Designing a nanobody against a bacterial DUF7124 domain-containing protein

The target is a bacterial DUF7124 domain-containing protein, or possibly one domain of it: MANDDEEERLLAHLISFDIDGTMEFGDPPGGVTVEMVKRAQELGFLIGSCSDRFPSAQRTMWEAHGVRYDFVAAKHMLPDIRSRFEADRYVHIGDRDIDQQLAEQAGFEFFWDHEGVSEPWLAWLEAHADQ

The starting binder is a nanobody (VHH) of 121 residues: EVQLVESGGGVVQPGGSLRLSCAASGFTISDFLLYWYRQAAGIERELIARITPSGGTRYVDSVKGRFTISRDNSENTMYLQMNSLRAEDTGLYYCAAKQNIIVDGETYDYWGQGTLVTVSS

Structure prediction before any mutation:
């Protein structure tokens, strides 16, 4: 068993959500619900947002919906999120080509918001729940 | 002035226990991710445990089941309870606090100076 060689695989996975066009409370609204975010957090994921909104606005929106976020940042700061938070995998969920481009450039796996209401990222979340 | 100060290190026999403290001053820890790192002589500092603002904990395999990270926001202090200590746990233990709100040019990380733990018979 190679567990000694993989001591960091018990670190939490990290999901970054765009807000507008992605979260149900965004403007325009997207397909990712607060319930889905809370489920990811229950599964042990670090969750937060990288959005074009100011971080203080992002904080207010999460708090208004009863979510205890782990981070908020401007969208261009995805590389900083990757460098600041130790995680086994990094995921960004968004609704525009720029979300995909920025996520991939920062070394994030990318999923569209409509995939977040259906497979495959939901199945991925369930499969990685204790890692 | 902003500081993180570790304490509680010392010399202990294998199988023994120590409790480390990391006291913050000049800022409040409630919105920070808090970390314990350790560094053995001649190697890079390694992350061993992390606790989020929401209370979520994670450990590397080598300490899981033996070490417990906790935070007390009212005392502005983080702790590391270390049980069943082994010789390979010997090292300098650092605490760190990383801000969970990331703004360009104004994001802060704070580090302590370390406290020495020696496990020897």
């Amino acid at each position: 068993m190679a567990n000694d060689d993989e001591e960091e695989r018990l670190l939490a996975h990290l999901i970054s959500f765009d807000i507008d066009g992605t979260m149900e409370f965004g403007d325009p609204p997207g397909g990712v619900t607060v319930e889905m975010v809370k489920r990811a957090q229950e599964l042990g994921f670090l969750i937060g947002s990288c959005s074009d909104r100011f971080p203080s606005a992002q904080r207010t929106m999460w708090e208004a919906h009863g979510v205890r976020y782990d981070f908020v940042a401007a969208k261009h700061m995805l590389p900083d999120i990757r460098s600041r938070f130790e995680a086994d995998r990094y995921v960004h969920i968004g609704d525009r080509d720029i979300d995909q481009q920025l996520a991939e450039q920062a070394g994030f796996e990318f999923f569209w918001d409509h995939e977040g209401v259906s497979e495959p990222w939901l199945a991925w979340l369930e499969a990685h729940a204790d890692q | 002035e902003v500081q993180l100060v570790e304490s509680g290190g010392g010399v202990v026999q294998p199988g023994g226990s120590l409790r480390l403290s990391c006291a913050a001053s000049g800022f409040t820890i409630s919105d920070f991710l808090l970390y314990w790192y350790r560094q053995a002589a001649g190697i890079e500092r390694e992350l061993i445990a992390r606790i989020t603002p929401s209370g979520g904990t994670r450990y590397v395999d080598s300490v899981k089941g033996r070490f417990t990270i906790s935070r007390d926001n009212s005392e502005n202090t983080m702790y590391l309870q270390m049980n069943s200590l082994r010789a390979e746990d010997t090292g300098l233990y650092y605490c760190a606090a990383k801000q969970n709100i990331i703004v360009d040019g104004e994001t802060y990380d704070y580090w302590g100076q370390g406290t020495l733990v020696t496990v020897s018979s």

Numbering is sequential along each chain, with no antibody scheme. The site on the target includes the hydrophobic strand residues Leu46 and Phe71 to Ala74. Loops supply Glu8 to Ala12, Arg68 to Asp70, His76, Met77, Phe85 and Glu86, and helices add Gln41, Pro55, Arg59, Ile81 and Arg84.

All structures and binding outcomes here are a model's predictions, and none is measured. Each step applies changes chosen by a script to the working design, meaning the best design so far. The starting nanobody has no reliable placement on the target, so its contacts are unknown.

The first step is Ile102Phe, which swaps a branched aliphatic side chain in the binder's CDR3 for an aromatic ring. The change pushes predicted binding downward and is dropped. The variant has no reliable placement either, so there are no contacts to explain the decline.

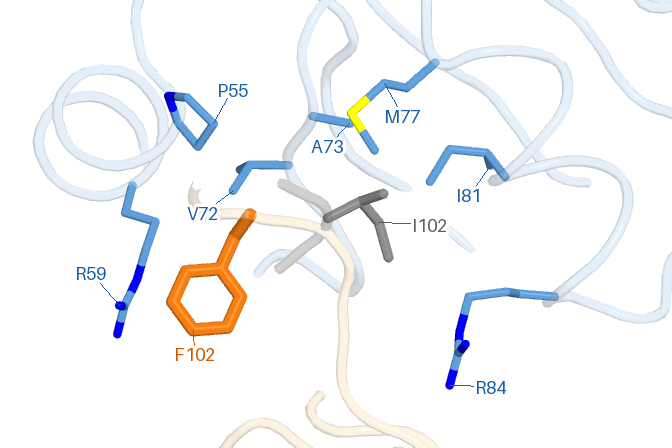
Ile102Phe, with the old side chain in gray, the new one in orange, and target residues including Val72, Ala73 and Arg84 in blue. In every panel, a dashed line is a polar contact in that particular model; the description keeps to bonds found in a majority of the models.

Asp109Arg reverses a charge farther along CDR3. Following this change, the target is expected to be bound less well than by the working design. The complex remains unsettled, leaving the cause open, and Asp109 stays.

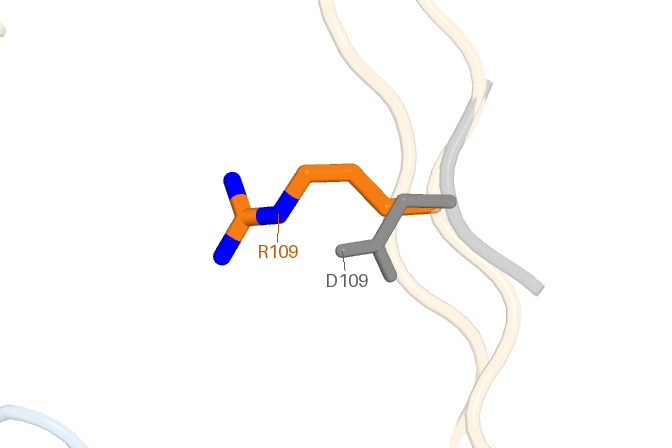
Asp109Arg, with the old binder laid onto the new pose and no target residue near enough to draw.

The next step enlarges three binder side chains, with Asp31Glu and Leu33Trp in CDR1 and Ile101Tyr in CDR3. The predicted verdict is detrimental, and all three are discarded. The added bulk yields no dependable pose, and no single change can be blamed.

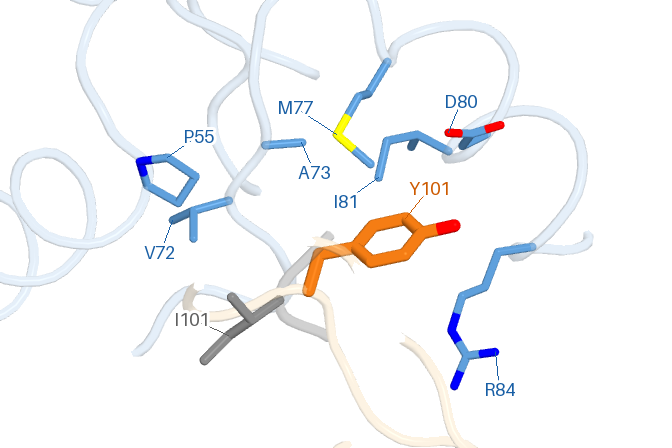
Ile101Tyr among target residues including Pro55, Val72, Ile81 and Arg84.

Thr52Val, in CDR2, replaces a hydroxyl with a methyl group while keeping the side chain's shape. Upon this change, the complex is predicted to form about as readily, and the working design stays as it is. The hydroxyl seems to matter little in a binder that still has no defined position on the target.

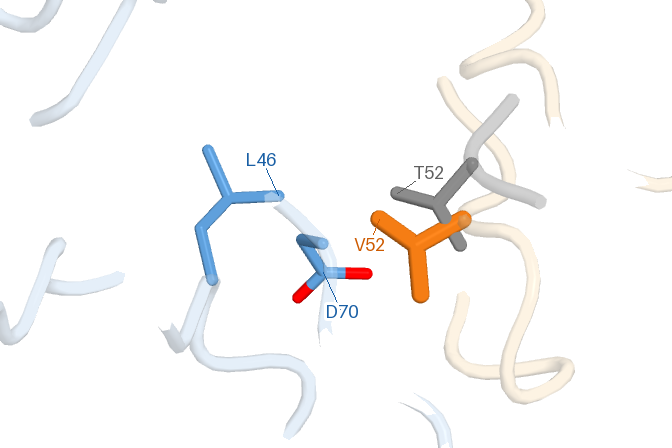
Thr52Val with target Leu46 and Asp70.

Ser54Arg puts a long cation in CDR2, while Asn100Ser shortens a polar side chain in CDR3. With this pair, the modelled binder holds the target less firmly, so neither is kept. The placement is again too uncertain to suggest why.

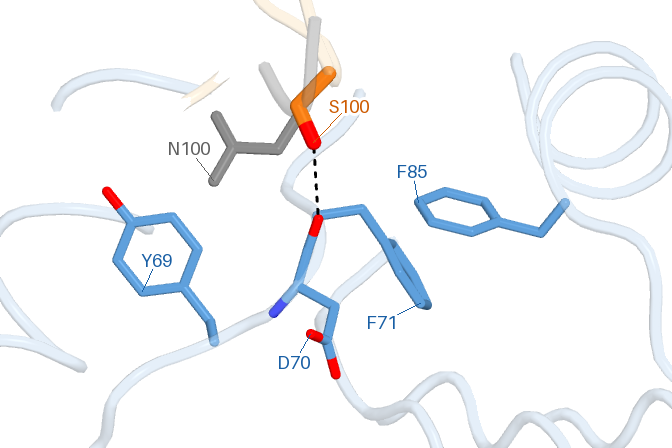
Asn100Ser with target Tyr69, Asp70, Phe71 and Phe85.

Thr52Val returns alongside Asn100Arg and Glu106Lys, which make CDR3 more positive. Compared with the working design, the set produces looser predicted binding and is dropped. No trustworthy pose emerges. Since Thr52Val alone is about neutral, one or both of the new cations are the likelier cause.

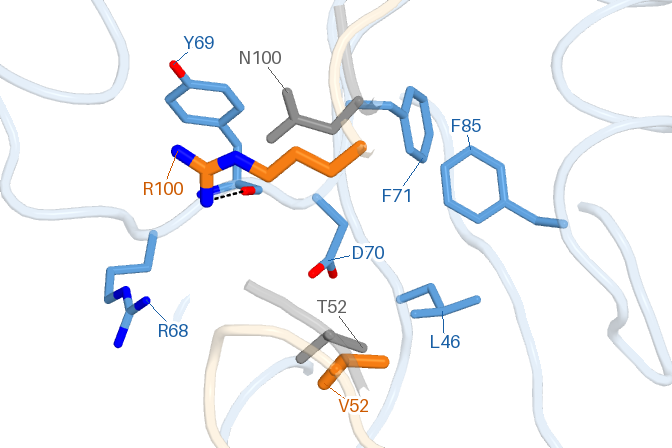
Asn100Arg and Thr52Val with target residues including Leu46, Arg68, Asp70 and Phe71.

Arg58Thr trades a long cation in CDR2 for a short, neutral side chain, and Asp104Glu lengthens an acid in CDR3. Neither old residue has a known partner. Together the changes push predicted binding upward, and both enter the working design.

The binder now takes a defined position. Its Thr58 rests against target Leu11, while its Glu104 hydrogen-bonds to target His76 and lies against Met77. Threonine may fit beside a hydrophobic loop residue more easily than arginine, but the changes arrive together and neither can take the credit.

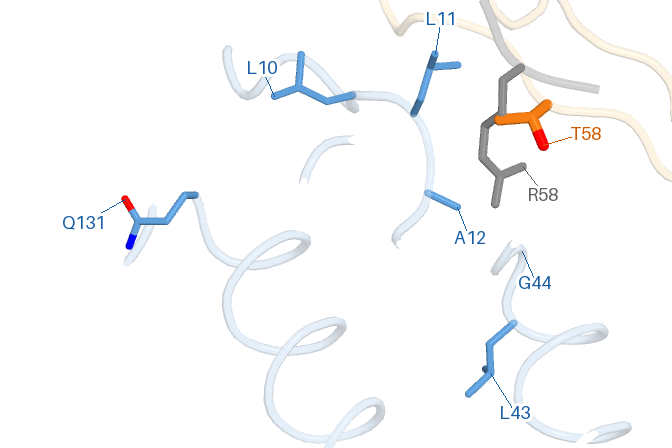
Arg58Thr with target residues including Leu10, Leu11 and Ala12.

The next step combines Ser54Glu and Thr58Gln in CDR2 with Lys98Gln in CDR3. In the working design, Ser54 touches target Arg68 and Thr58 touches target Leu11. Lys98 lies along target Arg84, hydrogen-bonds to its backbone and forms a salt bridge with target Glu86. Following these changes, the target is expected to be bound far less well, and the set is rejected.

The defined pose is lost. Glutamine cannot replace the lysine's salt bridge, which is a plausible cause, although the longer CDR2 side chains could also be responsible.

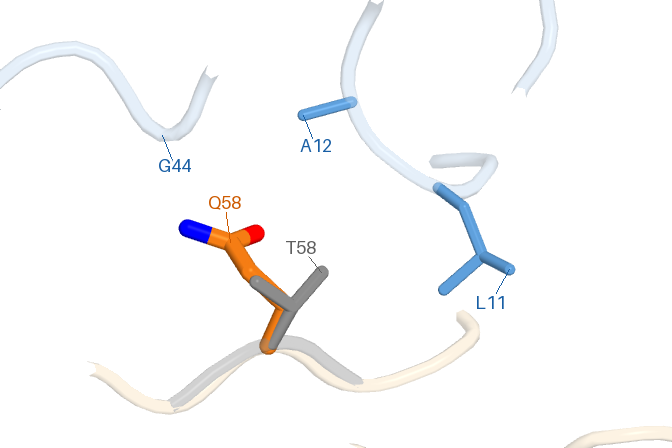
Thr58Gln, with the variant laid onto the earlier pose beside target Leu11, Ala12 and Gly44.

Leu33Met, Thr52Ala and Asn100Ile alter one residue in each CDR. Beforehand, Leu33 contacts target Phe85 and Thr52 contacts target Asp70, while Asn100 sits against target Tyr69 and shares a main-chain hydrogen bond with target Val72. The computed verdict is strongly beneficial, and all three are carried forward.

Met33 reaches both Leu46 and Phe85 on the target. Ile100 keeps the asparagine's contacts and adds target Asp70 and Phe71, whereas Ala52 only grazes target Leu46 and Asp70. Elsewhere, binder Ser54 gains a backbone hydrogen bond to target Asp70, and binder Tyr37 and Leu47 lose their contacts with target Glu86. Fuller coverage of the hydrophobic strand residues probably explains the gain, though this step cannot apportion it.

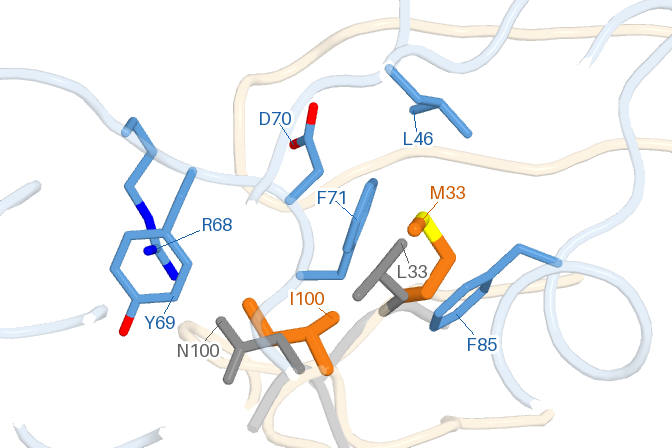
Asn100Ile and Leu33Met with target residues including Leu46, Tyr69, Phe71 and Phe85.

Tyr59Ser removes a CDR2 ring that just brushes target Arg9 and Leu10, and Glu104Val replaces the acid lying against target Met77. Upon these changes, the complex is predicted to form far less readily, and both are dropped.

The variant cannot be placed with confidence, and such modest contacts do not explain so large a loss. The ring may support the binder's own structure, or a branched hydrophobic residue may suit position 104 poorly.

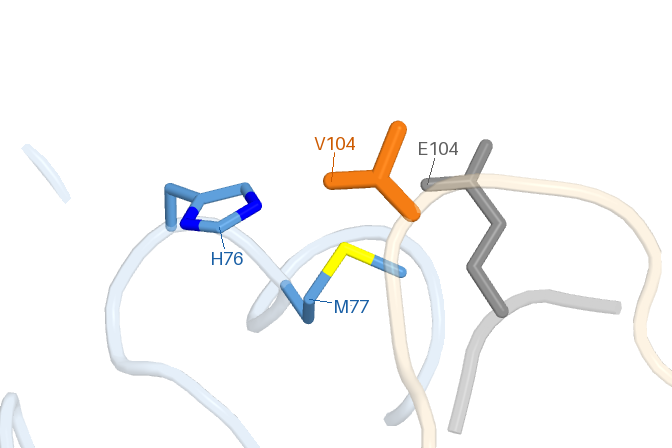
Glu104Val with target His76 and Met77.

Arg50Glu reverses the charge of a CDR2 residue that hydrogen-bonds to the backbone of target Glu86. With this change, the binder is predicted to hold the target far less firmly, so Arg50 stays.

No dependable pose survives. Glutamate cannot donate the hydrogen bond that arginine does, and it would bring a negative charge near the target's acid. Either effect could account for the loss.

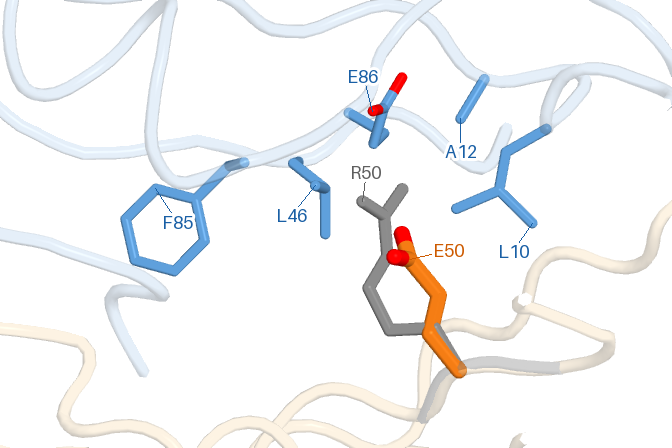
Arg50Glu, with the variant laid onto the earlier pose among target residues including Leu46, Phe85 and Glu86.

Ser54Trp puts a large ring in CDR2, where serine touches target Arg68 and hydrogen-bonds to target Asp70 through both backbone and side chain. Compared with the working design, it produces looser predicted binding and is not kept.

Tryptophan reaches target Gln41 and retains the Arg68 contact and a hydrogen bond to Asp70, but the backbone bond goes. Binder Ser30 and Asp31 also lose their hydrogen bond and salt bridge to target Arg68, and binder Met33 leaves target Leu46. The ring appears to gain its new contact by displacing its neighbours.

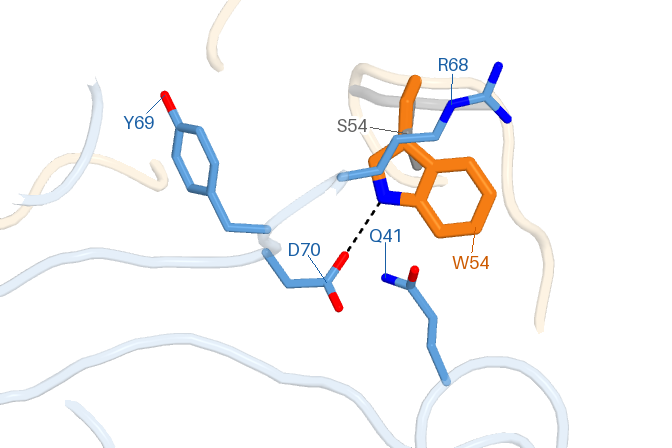
Ser54Trp, with the old binder laid onto the new pose beside target Gln41, Arg68, Tyr69 and Asp70.

Arg50Ser and Ser54Gly shrink the same two CDR2 residues, which bond to target Glu86 and Asp70 respectively. The pair pushes predicted binding sharply downward and is discarded.

The binder again loses its defined position. Serine is probably too short to stand in for arginine, and glycine gives up a hydroxyl while making the loop more flexible. The result fits a need for Arg50 that goes beyond avoiding repulsion, but the glycine may contribute too.

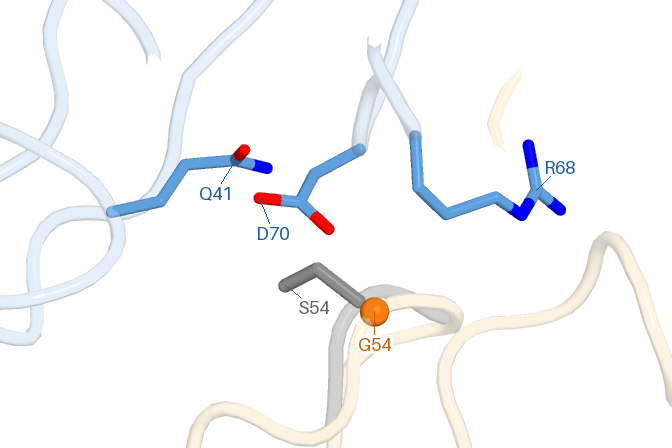
Ser54Gly, with the variant laid onto the earlier pose beside target Gln41, Arg68 and Asp70.

Next come Pro53Ala and Tyr59Phe in CDR2, with Glu104Ser in CDR3. Pro53 rests on target Asp70, Tyr59 skims target Arg9 and Leu10, and Glu104 contacts target Met77. Following these changes, the target is expected to be bound about as well as by the working design, which is retained.

All three new residues make only glancing contact with the target: Ala53 with Arg68 to Asp70, Phe59 with Leu10, and Ser104 with Met77. In the binder's framework, Leu47 meets target Glu86 and Val60 meets target Arg9, while Asp61 leaves target Glu8. The proline ring, tyrosine hydroxyl and acid therefore look dispensable, although gains and losses could be cancelling.

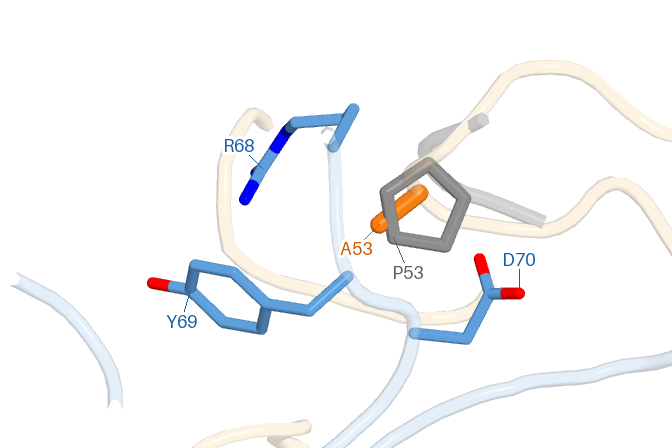
Pro53Ala with target Arg68, Tyr69 and Asp70.

Glu104Asp restores the starting residue at the CDR3 position beside target Met77. The predicted verdict is inconsequential, and Glu104 stays.

Aspartate keeps that contact and hydrogen-bonds to target His76, so the length of the acid seems unimportant. This hints that Arg58Thr drove the earlier gain it shared with Asp104Glu, though the surrounding design has since changed.

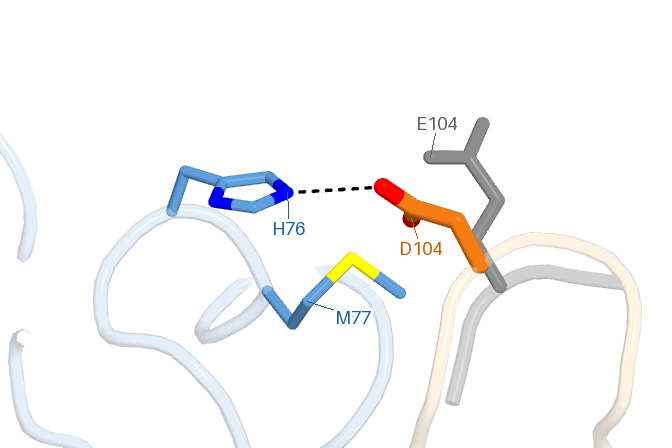
Glu104Asp with target His76 and Met77.

Met33Leu restores the starting residue in CDR1, where methionine spans target Leu46 and Phe85. Upon this change, the modelled complex forms far less readily, so Met33 is kept.

Leucine still touches Phe85 but misses Leu46. Binder Leu47 gains target Glu86 and binder Asp61 loses target Glu8, but both shifts also occur in the neutral step containing Pro53Ala. This reversal isolates Met33 as important to the predicted interface. The two side chains are similar in size and hydrophobicity, so the likely difference is the reach and flexibility of the unbranched one.

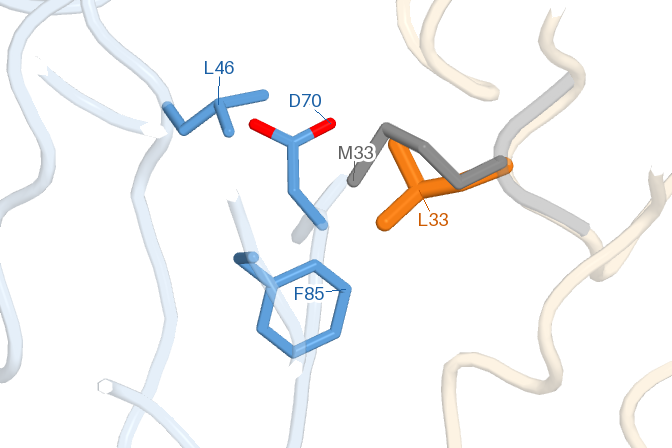
Met33Leu with target Leu46, Asp70 and Phe85.

Tyr35Pro replaces a ring at the end of CDR1 that lightly touches target Arg84 and Phe85. With this change, the binder is predicted to hold the target more firmly, and Pro35 joins the working design.

Proline makes no lasting contact with the target. However, binder Tyr37 and Leu47 now lie against target Glu86, and Tyr37 hydrogen-bonds to it. Binder Asp31 gives up a salt bridge with target Arg59, and binder Asp61 leaves target Glu8. The benefit is probably indirect, with removal of a bulky ring letting the framework approach Glu86. Whether proline itself is needed is untested.

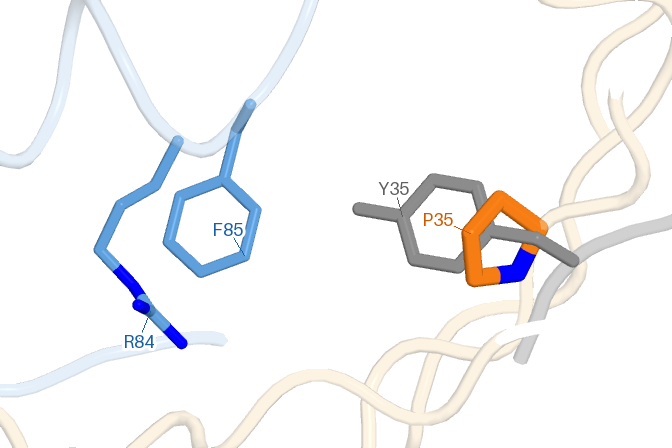
Tyr35Pro with target Arg84 and Phe85.

Gln99Lys and Glu104Asp both fall in CDR3. Gln99 hydrogen-bonds through its backbone to target Arg84, and Glu104 now bonds to target His76 as well as touching Met77. Compared with the working design, the pair produces looser predicted binding and is dropped.

Both positions keep their contacts, and binder Lys98 settles against target Arg84. Farther away, binder Pro53 leaves target Asp70, binder Ser54 loses its backbone bond to the same residue, and binder Ser62 loses a hydrogen bond to target Glu8. Because Glu104Asp alone is neutral in the earlier design, Gln99Lys is the likelier cause, perhaps because another cation near Arg84 shifts the binder.

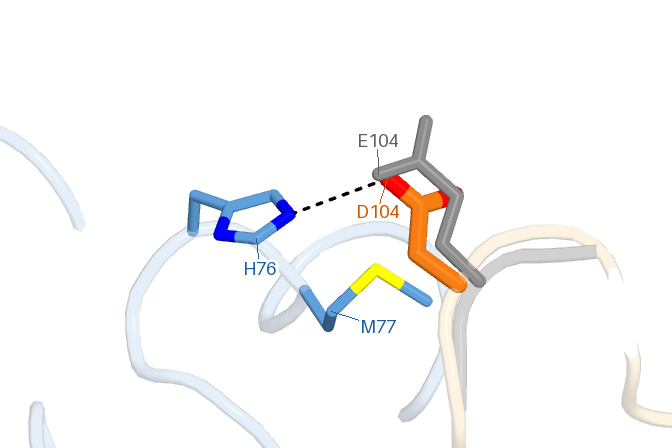
Glu104Asp beside target His76 and Met77.

The best design overall carries Leu33Met, Tyr35Pro, Thr52Ala, Arg58Thr, Asn100Ile and Asp104Glu. It has a confidently modelled interface and is predicted to bind far better than the start.

Its sequence is: EVQLVESGGGVVQPGGSLRLSCAASGFTISDFMLPWYRQAAGIERELIARIAPSGGTTYVDSVKGRFTISRDNSENTMYLQMNSLRAEDTGLYYCAAKQIIIVEGETYDYWGQGTLVTVSS

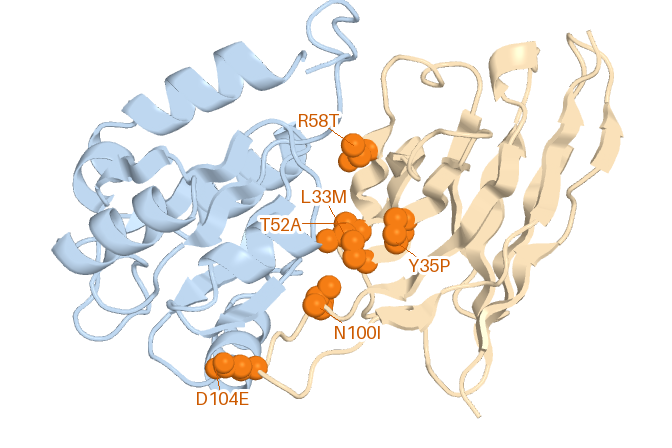
The whole final complex, with the target in pale blue, the binder in pale orange and the side chains that differ from the start as orange spheres.

The predictions favor a binder that covers this target's hydrophobic strand residues and makes polar bonds to the loops around them. The clearest hydrophobic preference is a flexible methionine at binder position 33, spanning target Leu46 and Phe85. A nonpolar CDR3 stretch from Ile100 to Val103 covers target Tyr69, Val72, Ala73 and Pro55, with binder positions 100 and 102 pairing their backbones with that of target Val72.

Around target Glu86, the favored binder has arginine at 50, lysine at 98 and the framework residues Tyr37 and Leu47, apparently helped by a compact residue at 35. Binder Asp109 pairs with nearby target Arg84. At target Arg68 and Asp70, the favored arrangement is an acid at binder position 31 and a small hydrogen-bonding residue at 54. A short threonine seems to suit position 58. Of these, positions 33, 35, 50 and 54 have the most direct support, from single changes to a well-placed binder. Position 104 is more tolerant, accepting either acid and, in combination with other changes, serine.

The predictions argue against leucine at binder position 33, an acid at 50, a bulky ring at 54 and arginine at 109. With less certainty, because the changes come in groups, they also disfavor losing the charge at 98, adding a cation at 99, and removing the ring at 59 while placing valine at 104.